# Tuning a nanobody against a Pseudomonas short-chain dehydrogenase/reductase

The target was an oxidoreductase of the short-chain dehydrogenase/reductase family from the Pseudomonas syringae group, possibly only one domain of it. The site comprised a β-strand and its neighbouring helices and loops.

Target sequence: MAYSAAKGAIVQITKSLAEAYAPDNIRVNAVAPGWITTPLLAKIDDQPRIDRLLSRTPMRRFGSAEEVAKVIAFLASDAASFVTGVVLPVDGGYLTSAI

Starting nanobody: QVQLVESGGGLVQPGGSLRLSCAASGSIFSINRLGWYRQAPGKQRELVAHITNDGNTYYADSVKGRFTISRDNAKNTVYLQMNSLKPEDTAVYYCNEFHIDLLGGFFIFLTNEGSWGQGTQVTVSS

The two are predicted to dock like this:
Amino acid sequence: MAYSAAKGAIVQITKSLAEAYAPDNIRVNAVAPGWITTPLLAKIDDQPRIDRLLSRTPMRRFGSAEEVAKVIAFLASDAASFVTGVVLPVDGGYLTSAI
Amino acid sequence: QVQLVESGGGLVQPGGSLRLSCAASGSIFSINRLGWYRQAPGKQRELVAHITNDGNTYYADSVKGRFTISRDNAKNTVYLQMNSLKPEDTAVYYCNEFHIDLLGGFFIFLTNEGSWGQGTQVTVSS
């Protein structure tokens, strides 16, 4: 619940900024990454915790920083020239969790 | 308004190298949020590289391993070192603002469509 409420506020901030900046020809978008492989995550020897994170991720793996960066690059490119105000999860389906 | 001046383009043979420069005036703190873009004739402008506040870099797959973005804060300048150039790298190269902030675990970013400069032409041909 608290995590979902905080996410909702960030979605509204993104939309408000997109609306405010559109007259200036500025697009505003956001990416919400899920669990991303890092050197610190690789050092976790709490296998039950890792298994819980993976069980909540429909794609059954952690993402990579490169995967997140590629989505940001797309949204910043001319291919997304009519896209503003979106918050796009890059989380392997993790945010499909209910309530 | 920030003024962005690109330079360093030219005609080179395949396999050659060029170093592009982007001088920013008006705001010293904007230099940490500059990215390089390119637009080939008849194509959409694409993000080629960017550098974050903490020094992490991104490169498009088509240039990864050949291009290097860097900055010199003392000179208020961002660079793109381009090695092993190919004919498909022929384009007008632009720098522009690429603002990215981390808020509550989200990356919120702004793409400024209204501040493009003249760019610098890179032509790779034998």
């Amino acid at each position: 619940m608290a995590y979902s409420a905080a996410k909702g506020a960030i979605v509204q901030i993104t939309k408000s900024l997109a609306e405010a900046y559109a007259p200036d020809n500025i697009r505003v978008n956001a990416v919400a990454p899920g669990w991303i492989t890092t050197p610190l995550l690789a050092k976790i020897d709490d296998q039950p915790r890792i298994d819980r994170l993976l069980s909540r991720t429909p794609m059954r793996r952690f993402g990579s920083a490169e995967e997140v960066a590629k989505v940001i690059a797309f949204l910043a490119s001319d291919a997304a020239s009519f896209v503003t105000g979106v918050v796009l999860p890059v989380d392997g389906g993790y945010l499909t969790s209910a309530i | 308004q920030v003024q962005l001046v690109e330079s360093g383009g030219g005609l080179v043979q395949p396999g050659g190298s060029l170093r592009l420069s982007c001088a920013a005036s008006g705001s010293i703190f904007s230099i940490n949020r500059l990215g390089w873009y390119r637009q080939a004739p008849g194509k959409q402008r694409e993000l080629v590289a960017h550098i974050t506040n903490d020094g992490n870099t991104y490169y498009a797959d088509s240039v990864k391993g050949r291009f290097t973005i860097s900055r010199d804060n003392a000179k208020n300048t961002v660079y793109l070192q381009m090695n092993s150039l190919k004919p498909e790298d022929t384009a007008v190269y632009y720098c522009n603002e690429f603002h990215i902030d981390l808020l509550g675990g989200f990356f919120i970013f702004l793409t400024n469509e209204g501040s493009w400069g003249q760019g610098t032409q890179v032509t790779v041909s034998s």

Residues are numbered sequentially along each chain, not by an antibody scheme. The nanobody's CDR3 ran alongside the target strand, with Phe107, Phe109, Thr111 and Glu113 making backbone hydrogen bonds to target Val31, Asn29, Arg27 and Asn25, respectively. Framework and CDR2 residues met the target between Glu66 and Ala79.

All structures and outcomes here were computed, and no affinity was measured. Each mutant was built on, and compared with, the best design so far, called the reference.

## 1. Thr111Ile and Gly114Asn

Binder Thr111 lay against target Arg27 and Ala76, while Gly114 only grazed target Asn25. Engineered into the starting design, the pair was predicted to tighten binding, and it became the reference. Ile111 kept the same partners, and Asn114 hydrogen-bonded to target Asn25 and the Asp24 backbone. Those bonds, the greasier side chain at 111, or both could account for the gain.

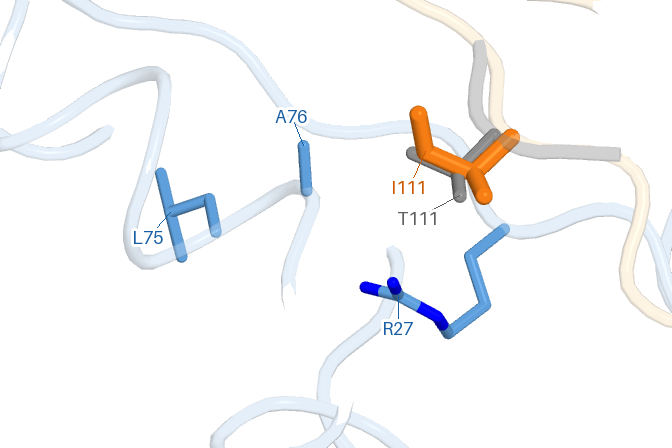
Thr111Ile beside target Arg27, Leu75 and Ala76, with the old side chain gray, the new one orange and target residues blue. In every panel, a dashed line is a polar contact in that particular model; a bond that most other predictions lack is treated as absent in the text.

## 2. Ile28Leu and Phe106Tyr

Ile28 in CDR1 had no lasting contact, whereas Phe106 touched target Tyr3, Lys7, Ile10, Ala32 and Val87. Applied to this binder, the mutations were predicted to be neutral and were not kept. Tyrosine retained all but Tyr3, so the shared ring probably did most of the work.

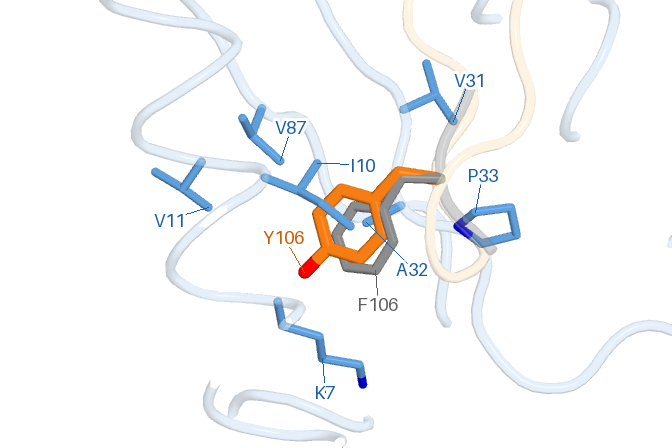
Phe106Tyr among target Lys7, Ile10, Ala32 and Val87.

## 3. Ile111Tyr and Asn112Asp

Ile111 sat against target Arg27 and Ala76, and Asn112 against target Ile26. By the model's reckoning, this mutant was a far weaker binder than the reference. It could not be placed reliably, so explanations are guesses: tyrosine may have been too bulky, or aspartate repelled by target Asp24.

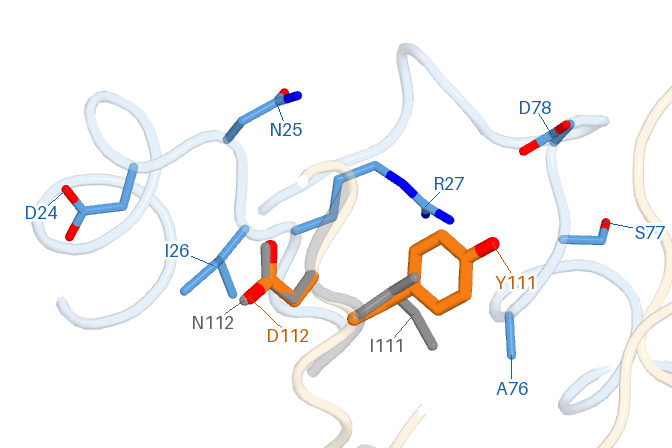
Ile111Tyr and Asn112Asp with target Asp24, Ile26, Arg27 and Ala76.

## 4. Phe107Tyr, Leu110Phe and Asn114Tyr

Phe107 contacted target Pro33, Val68 and Ile72; Leu110 covered target Tyr21, Ile26 and Val28; and Asn114 bonded to target Asp24 and Asn25. Introduced together, the mutations were a large setback for predicted binding. No trustworthy complex emerged. A hydroxyl in the nonpolar surroundings of 107 was one plausible cost, and losing the asparagine's hydrogen bonds another.

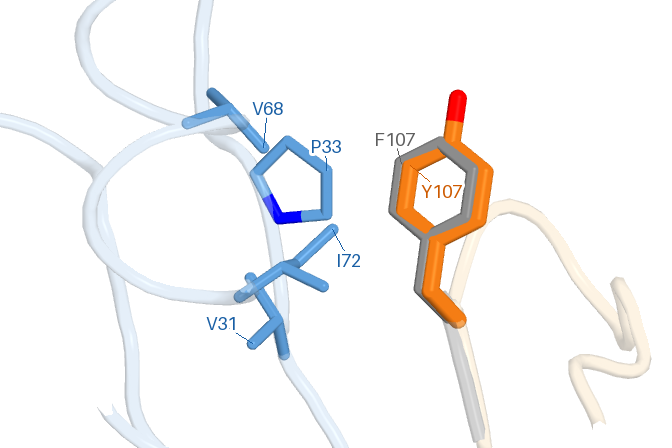
Phe107Tyr with target Val31, Pro33, Val68 and Ile72.

## 5. Tyr58Arg, Leu103Arg and Phe106Gln

Tyr58 in CDR2 rested on target Ala69, while Leu103 and Phe106 shared the patch around target Ile10. Built into the reference, these mutations were predicted to loosen binding greatly. The binding mode was uncertain, but replacing three ring or aliphatic side chains with charged or polar ones probably sacrificed hydrophobic packing.

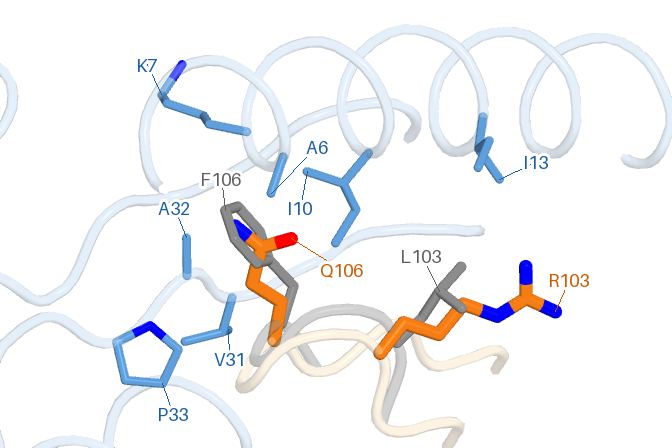
Phe106Gln and Leu103Arg near target Lys7, Ile10 and Ile13.

## 6. Ile100Leu and Phe106Tyr

Ile100 just brushed target Ile72, and Phe106 occupied its patch by target Lys7 and Ile10. This pair was predicted to be neutral for binding, so the reference stood. Leu100 made no persistent contact, and Tyr106 packed as before, again suggesting that the hydroxyl was tolerated.

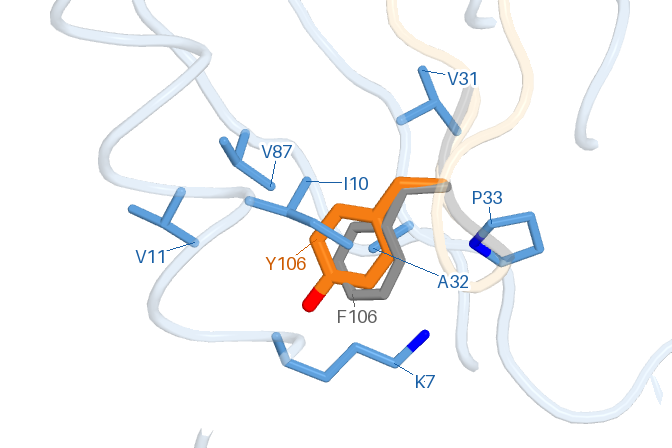
Phe106Tyr beside target Lys7, Ile10, Ala32 and Val87.

## 7. Phe109Tyr, Leu110Gln and Ile111Tyr

Phe109 touched target Asn29, Ala30, Val31, Ile72 and Leu75, while Leu110 faced target Tyr21, Ile26 and Val28, and Ile111 met target Arg27 and Ala76. The model rated this mutant a far weaker binder and gave no dependable structure. Enlarging both side chains that faced the target helix may have disrupted strand pairing. Ile111Tyr had now featured in two large losses, though never alone.

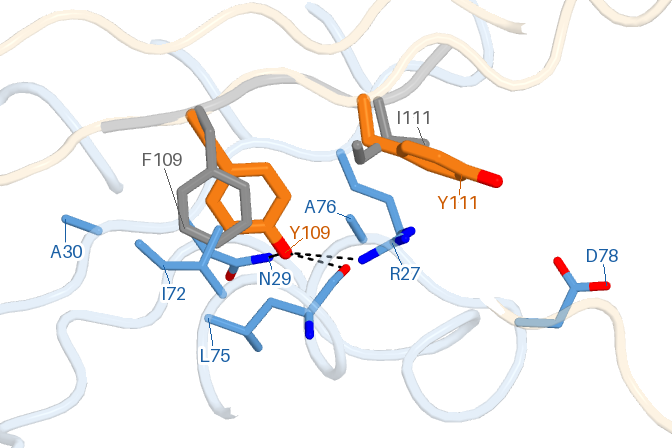
Phe109Tyr and Ile111Tyr with target Arg27, Asn29, Ile72, Leu75 and Ala76.

## 8. Ile100Leu, Leu103Ile and Asn112Arg

Ile100 skimmed target Ile72, Leu103 touched target Ile10, and Asn112 lay on target Ile26. Introduced into this binder, the trio was a setback for modelled binding. Ile103 and Arg112 kept those partners, but Tyr58 left target Ala69 and Asn114 lost its bond to target Asn25. Since Ile100Leu had been tolerated earlier, suspicion fell on the other two.

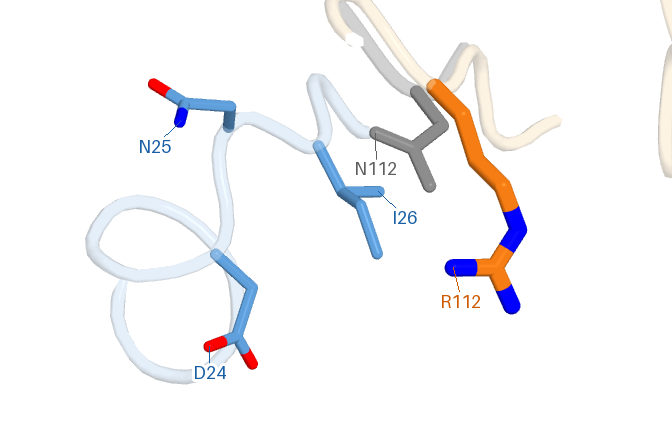
Asn112Arg near target Asp24, Asn25 and Ile26.

## 9. Phe98Ile, Leu110Phe and Asn112Gln

Phe98 leaned on target Ile72 and Ala76, and Leu110 and Asn112 both met target Ile26. Engineered into the reference, the mutations loosened predicted binding. Phe110 additionally reached target Leu17, but Ile98 fell out of contact, Phe107 left target Val68 and Ile72, and Asn114 lost its bond to target Asn25. Poorer packing on that helix probably outweighed the gains.

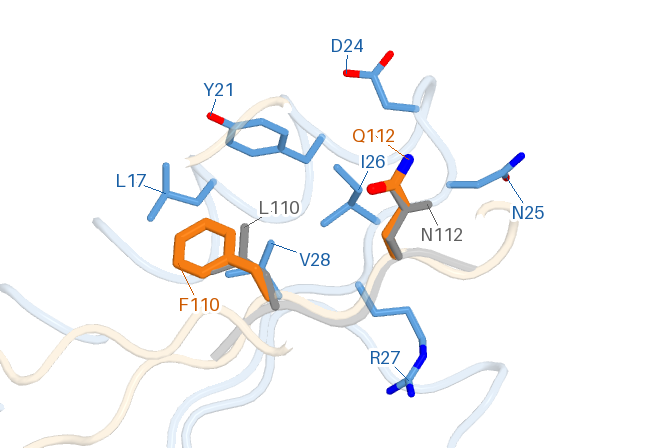
Leu110Phe and Asn112Gln with target Leu17, Tyr21, Ile26 and Val28.

## 10. Phe106Tyr, Ile111Phe and Glu113Pro

Phe106 lay by target Ile10, and Ile111 by target Arg27 and Ala76. Glu113 formed a salt bridge with that arginine and a backbone bond with target Asn25. The combination was predicted to be detrimental. Proline, lacking both a charge and an amide hydrogen, lost those two interactions, and Phe111 no longer packed against Arg27. Either change seemed a likelier cause than Tyr106.

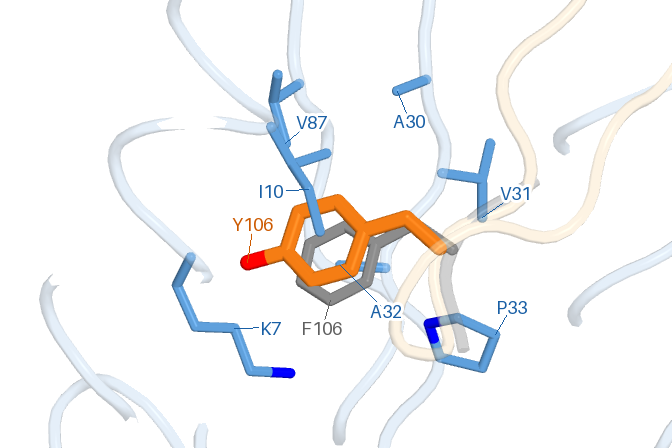
Phe106Tyr with target Lys7, Ile10, Ala32 and Val87.

## 11. Asp101Leu, Phe106Tyr and Phe109Val

Asp101 had no stable contact, Phe106 sat by target Lys7 and Ile10, and Phe109 reached from the target strand to its Ile72 and Leu75. By the model's reckoning, this mutant was a far stronger binder, and all three mutations were carried forward.

Val109 kept the backbone bond to target Asn29 but packed only against Ile72, and Leu101 stayed out of contact. Framework Tyr37 and Gln44 gained hydrogen bonds to the backbones of target Ala76 and Asp78. A smaller, strand-favoring valine may have let the framework settle closer, although removing the charge at 101 could also have helped.

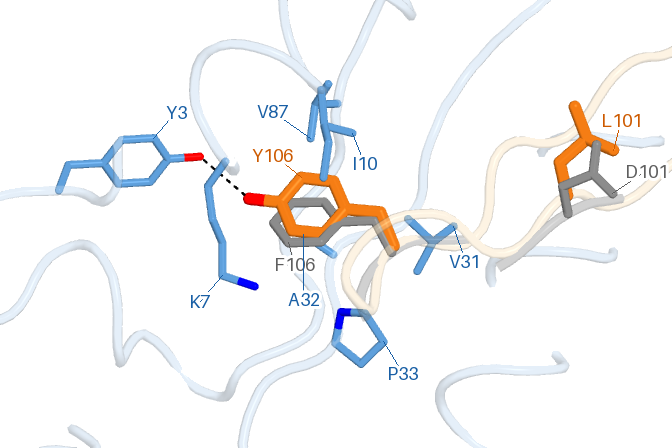
Phe106Tyr and Asp101Leu with target Tyr3, Lys7, Ile10 and Val87.

## 12. Phe98Met, His99Ser and Leu110Ser

Phe98 now touched target Ala76, Leu110 touched target Val28, and His99 had no regular partner. Introduced together, the mutations were a setback for predicted binding. Met98 still reached Ala76, but Ser110 made only glancing contacts and both new framework hydrogen bonds disappeared. The ring at 98 may have helped seat the framework.

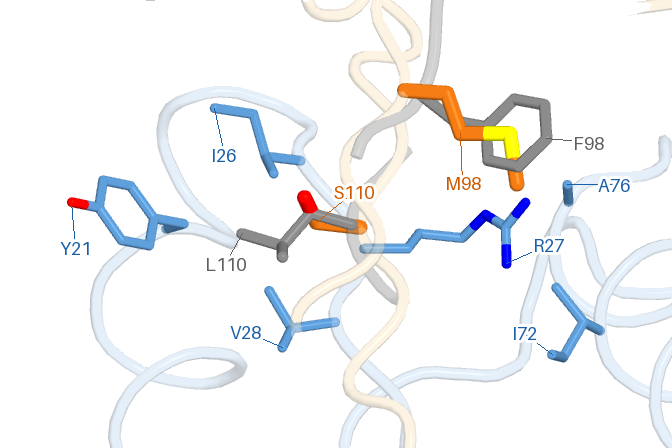
Leu110Ser and Phe98Met with target Ile26, Val28, Ile72 and Ala76.

## 13. Phe29Ser, Leu34Ile and Leu110Ser

Phe29 and Leu34 in CDR1 made no sustained contact, and Leu110 rested on target Val28. Engineered into the reference, the mutations were predicted to tighten binding, and this became the new reference. Ser110 still touched Val28 and neither CDR1 residue engaged the target, so the contacts did not explain the gain. Serine at 110 was evidently acceptable in this company.

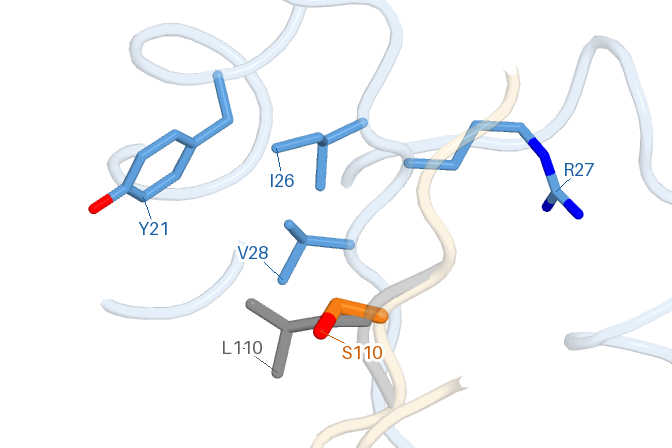
Leu110Ser beside target Tyr21, Ile26, Arg27 and Val28.

## 14. Ile100Leu, Ser110Leu and Ile111Gln

Ile100 now packed against target Ile72, Ser110 against target Val28, and Ile111 against target Arg27 and Ala76. Applied to this binder, the set was predicted to be strongly detrimental. All three kept their partners, leaving no obvious structural cause. Leucine had been tolerated at both 100 and 110, which pointed tentatively to polar Gln111 in a spot better suited to a compact, β-branched residue.

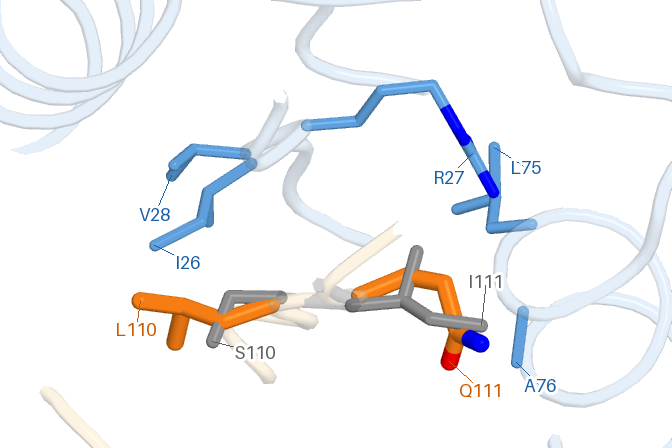
Ile111Gln and Ser110Leu with target Arg27, Val28 and Ala76.

## 15. Tyr106Ser and Asn114Thr

Tyr106 contacted target Lys7, Ile10, Ala32 and Val87, and Asn114 bonded to target Asp24 and Asn25. The model judged this mutant a weaker binder than the reference. Ser106 hydrogen-bonded to Lys7 but gave up Ala32 and Val87, while binder Gly104 lost its bond to that lysine. Thr114 made neither of the asparagine's bonds. Both mutations may have contributed.

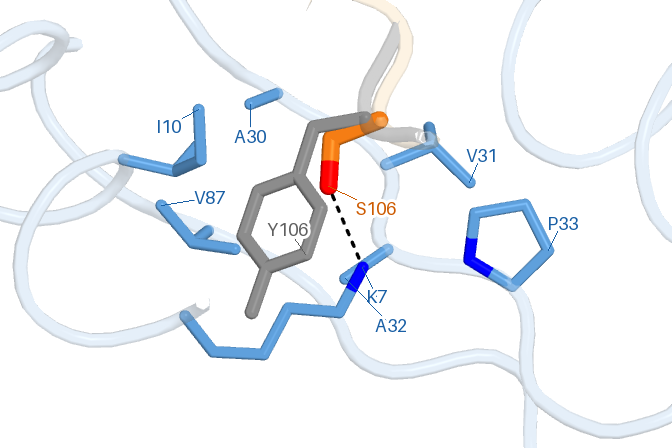
Tyr106Ser among target Lys7, Ile10, Ala32 and Val87.

## 16. Phe98Leu, Phe107Ile and Ser110Gly

Phe98 met target Ala76, Phe107 met target Pro33, Val68 and Ile72, and Ser110 met target Val28. Introduced into this binder, the mutations were a setback for computed binding. Ile107 no longer reached Val68, Leu98 and Gly110 hardly touched the target, and the hydrogen bonds from framework Tyr37 and Gln44 were lost. The smaller residues probably left the interface underfilled.

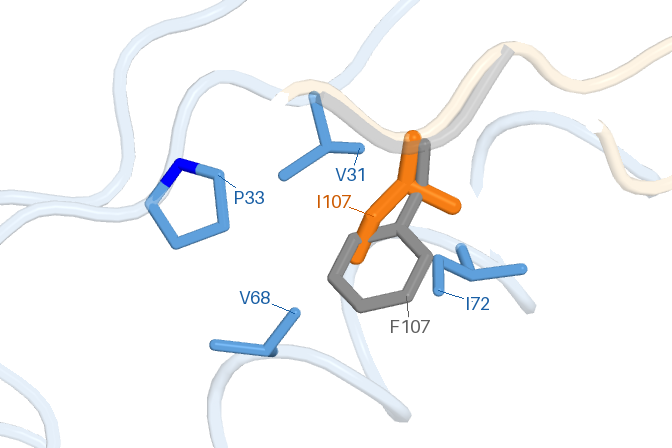
Phe107Ile with target Val31, Pro33, Val68 and Ile72.

## The final design and what the target wants

Mutant 13 was the best overall, with a confidently modelled interface and far better predicted binding than the start. It carried Phe29Ser, Leu34Ile, Asp101Leu, Phe106Tyr, Phe109Val, Leu110Ser, Thr111Ile and Gly114Asn.

Final sequence: QVQLVESGGGLVQPGGSLRLSCAASGSISSINRIGWYRQAPGKQRELVAHITNDGNTYYADSVKGRFTISRDNAKNTVYLQMNSLKPEDTAVYYCNEFHILLLGGYFIVSINENSWGQGTQVTVSS

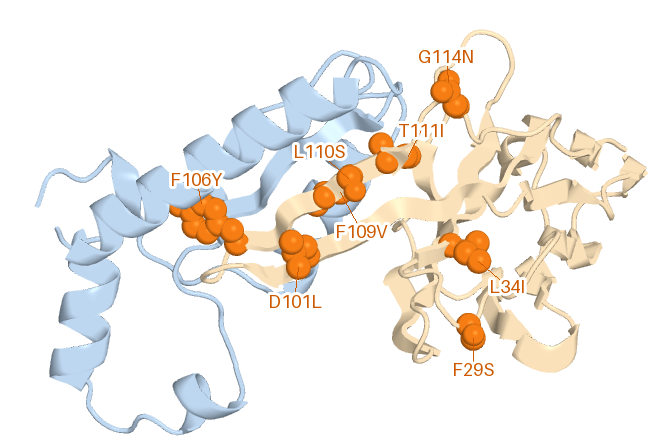
The final complex, with the target pale blue, the binder pale orange and side chains that differ from the start as orange spheres.

The predictions favored a CDR3 that paired with the target strand through the backbones of binder residues 107, 109, 111 and 113. Along that face, the preferred side chains were phenylalanine at 107, compact β-branched residues at 109 and 111, and glutamate at 113 opposite target Arg27. Flanking them, the better designs had phenylalanine or tyrosine at 106 and a hydrogen-bonding asparagine at 114. They also kept Phe98, with framework Tyr37, Gln44 and Arg45 holding target Ala76 and Asp78. Position 110 accepted leucine or serine, depending on context.

Because mutations always came in groups, individual preferences remain inferences. The predictions generally disfavored aromatics or glutamine at 111, proline at 113, added hydroxyls at 107 or 109, replacing the asparagines at 112 or 114, and removing the rings at 98, 106 or 107.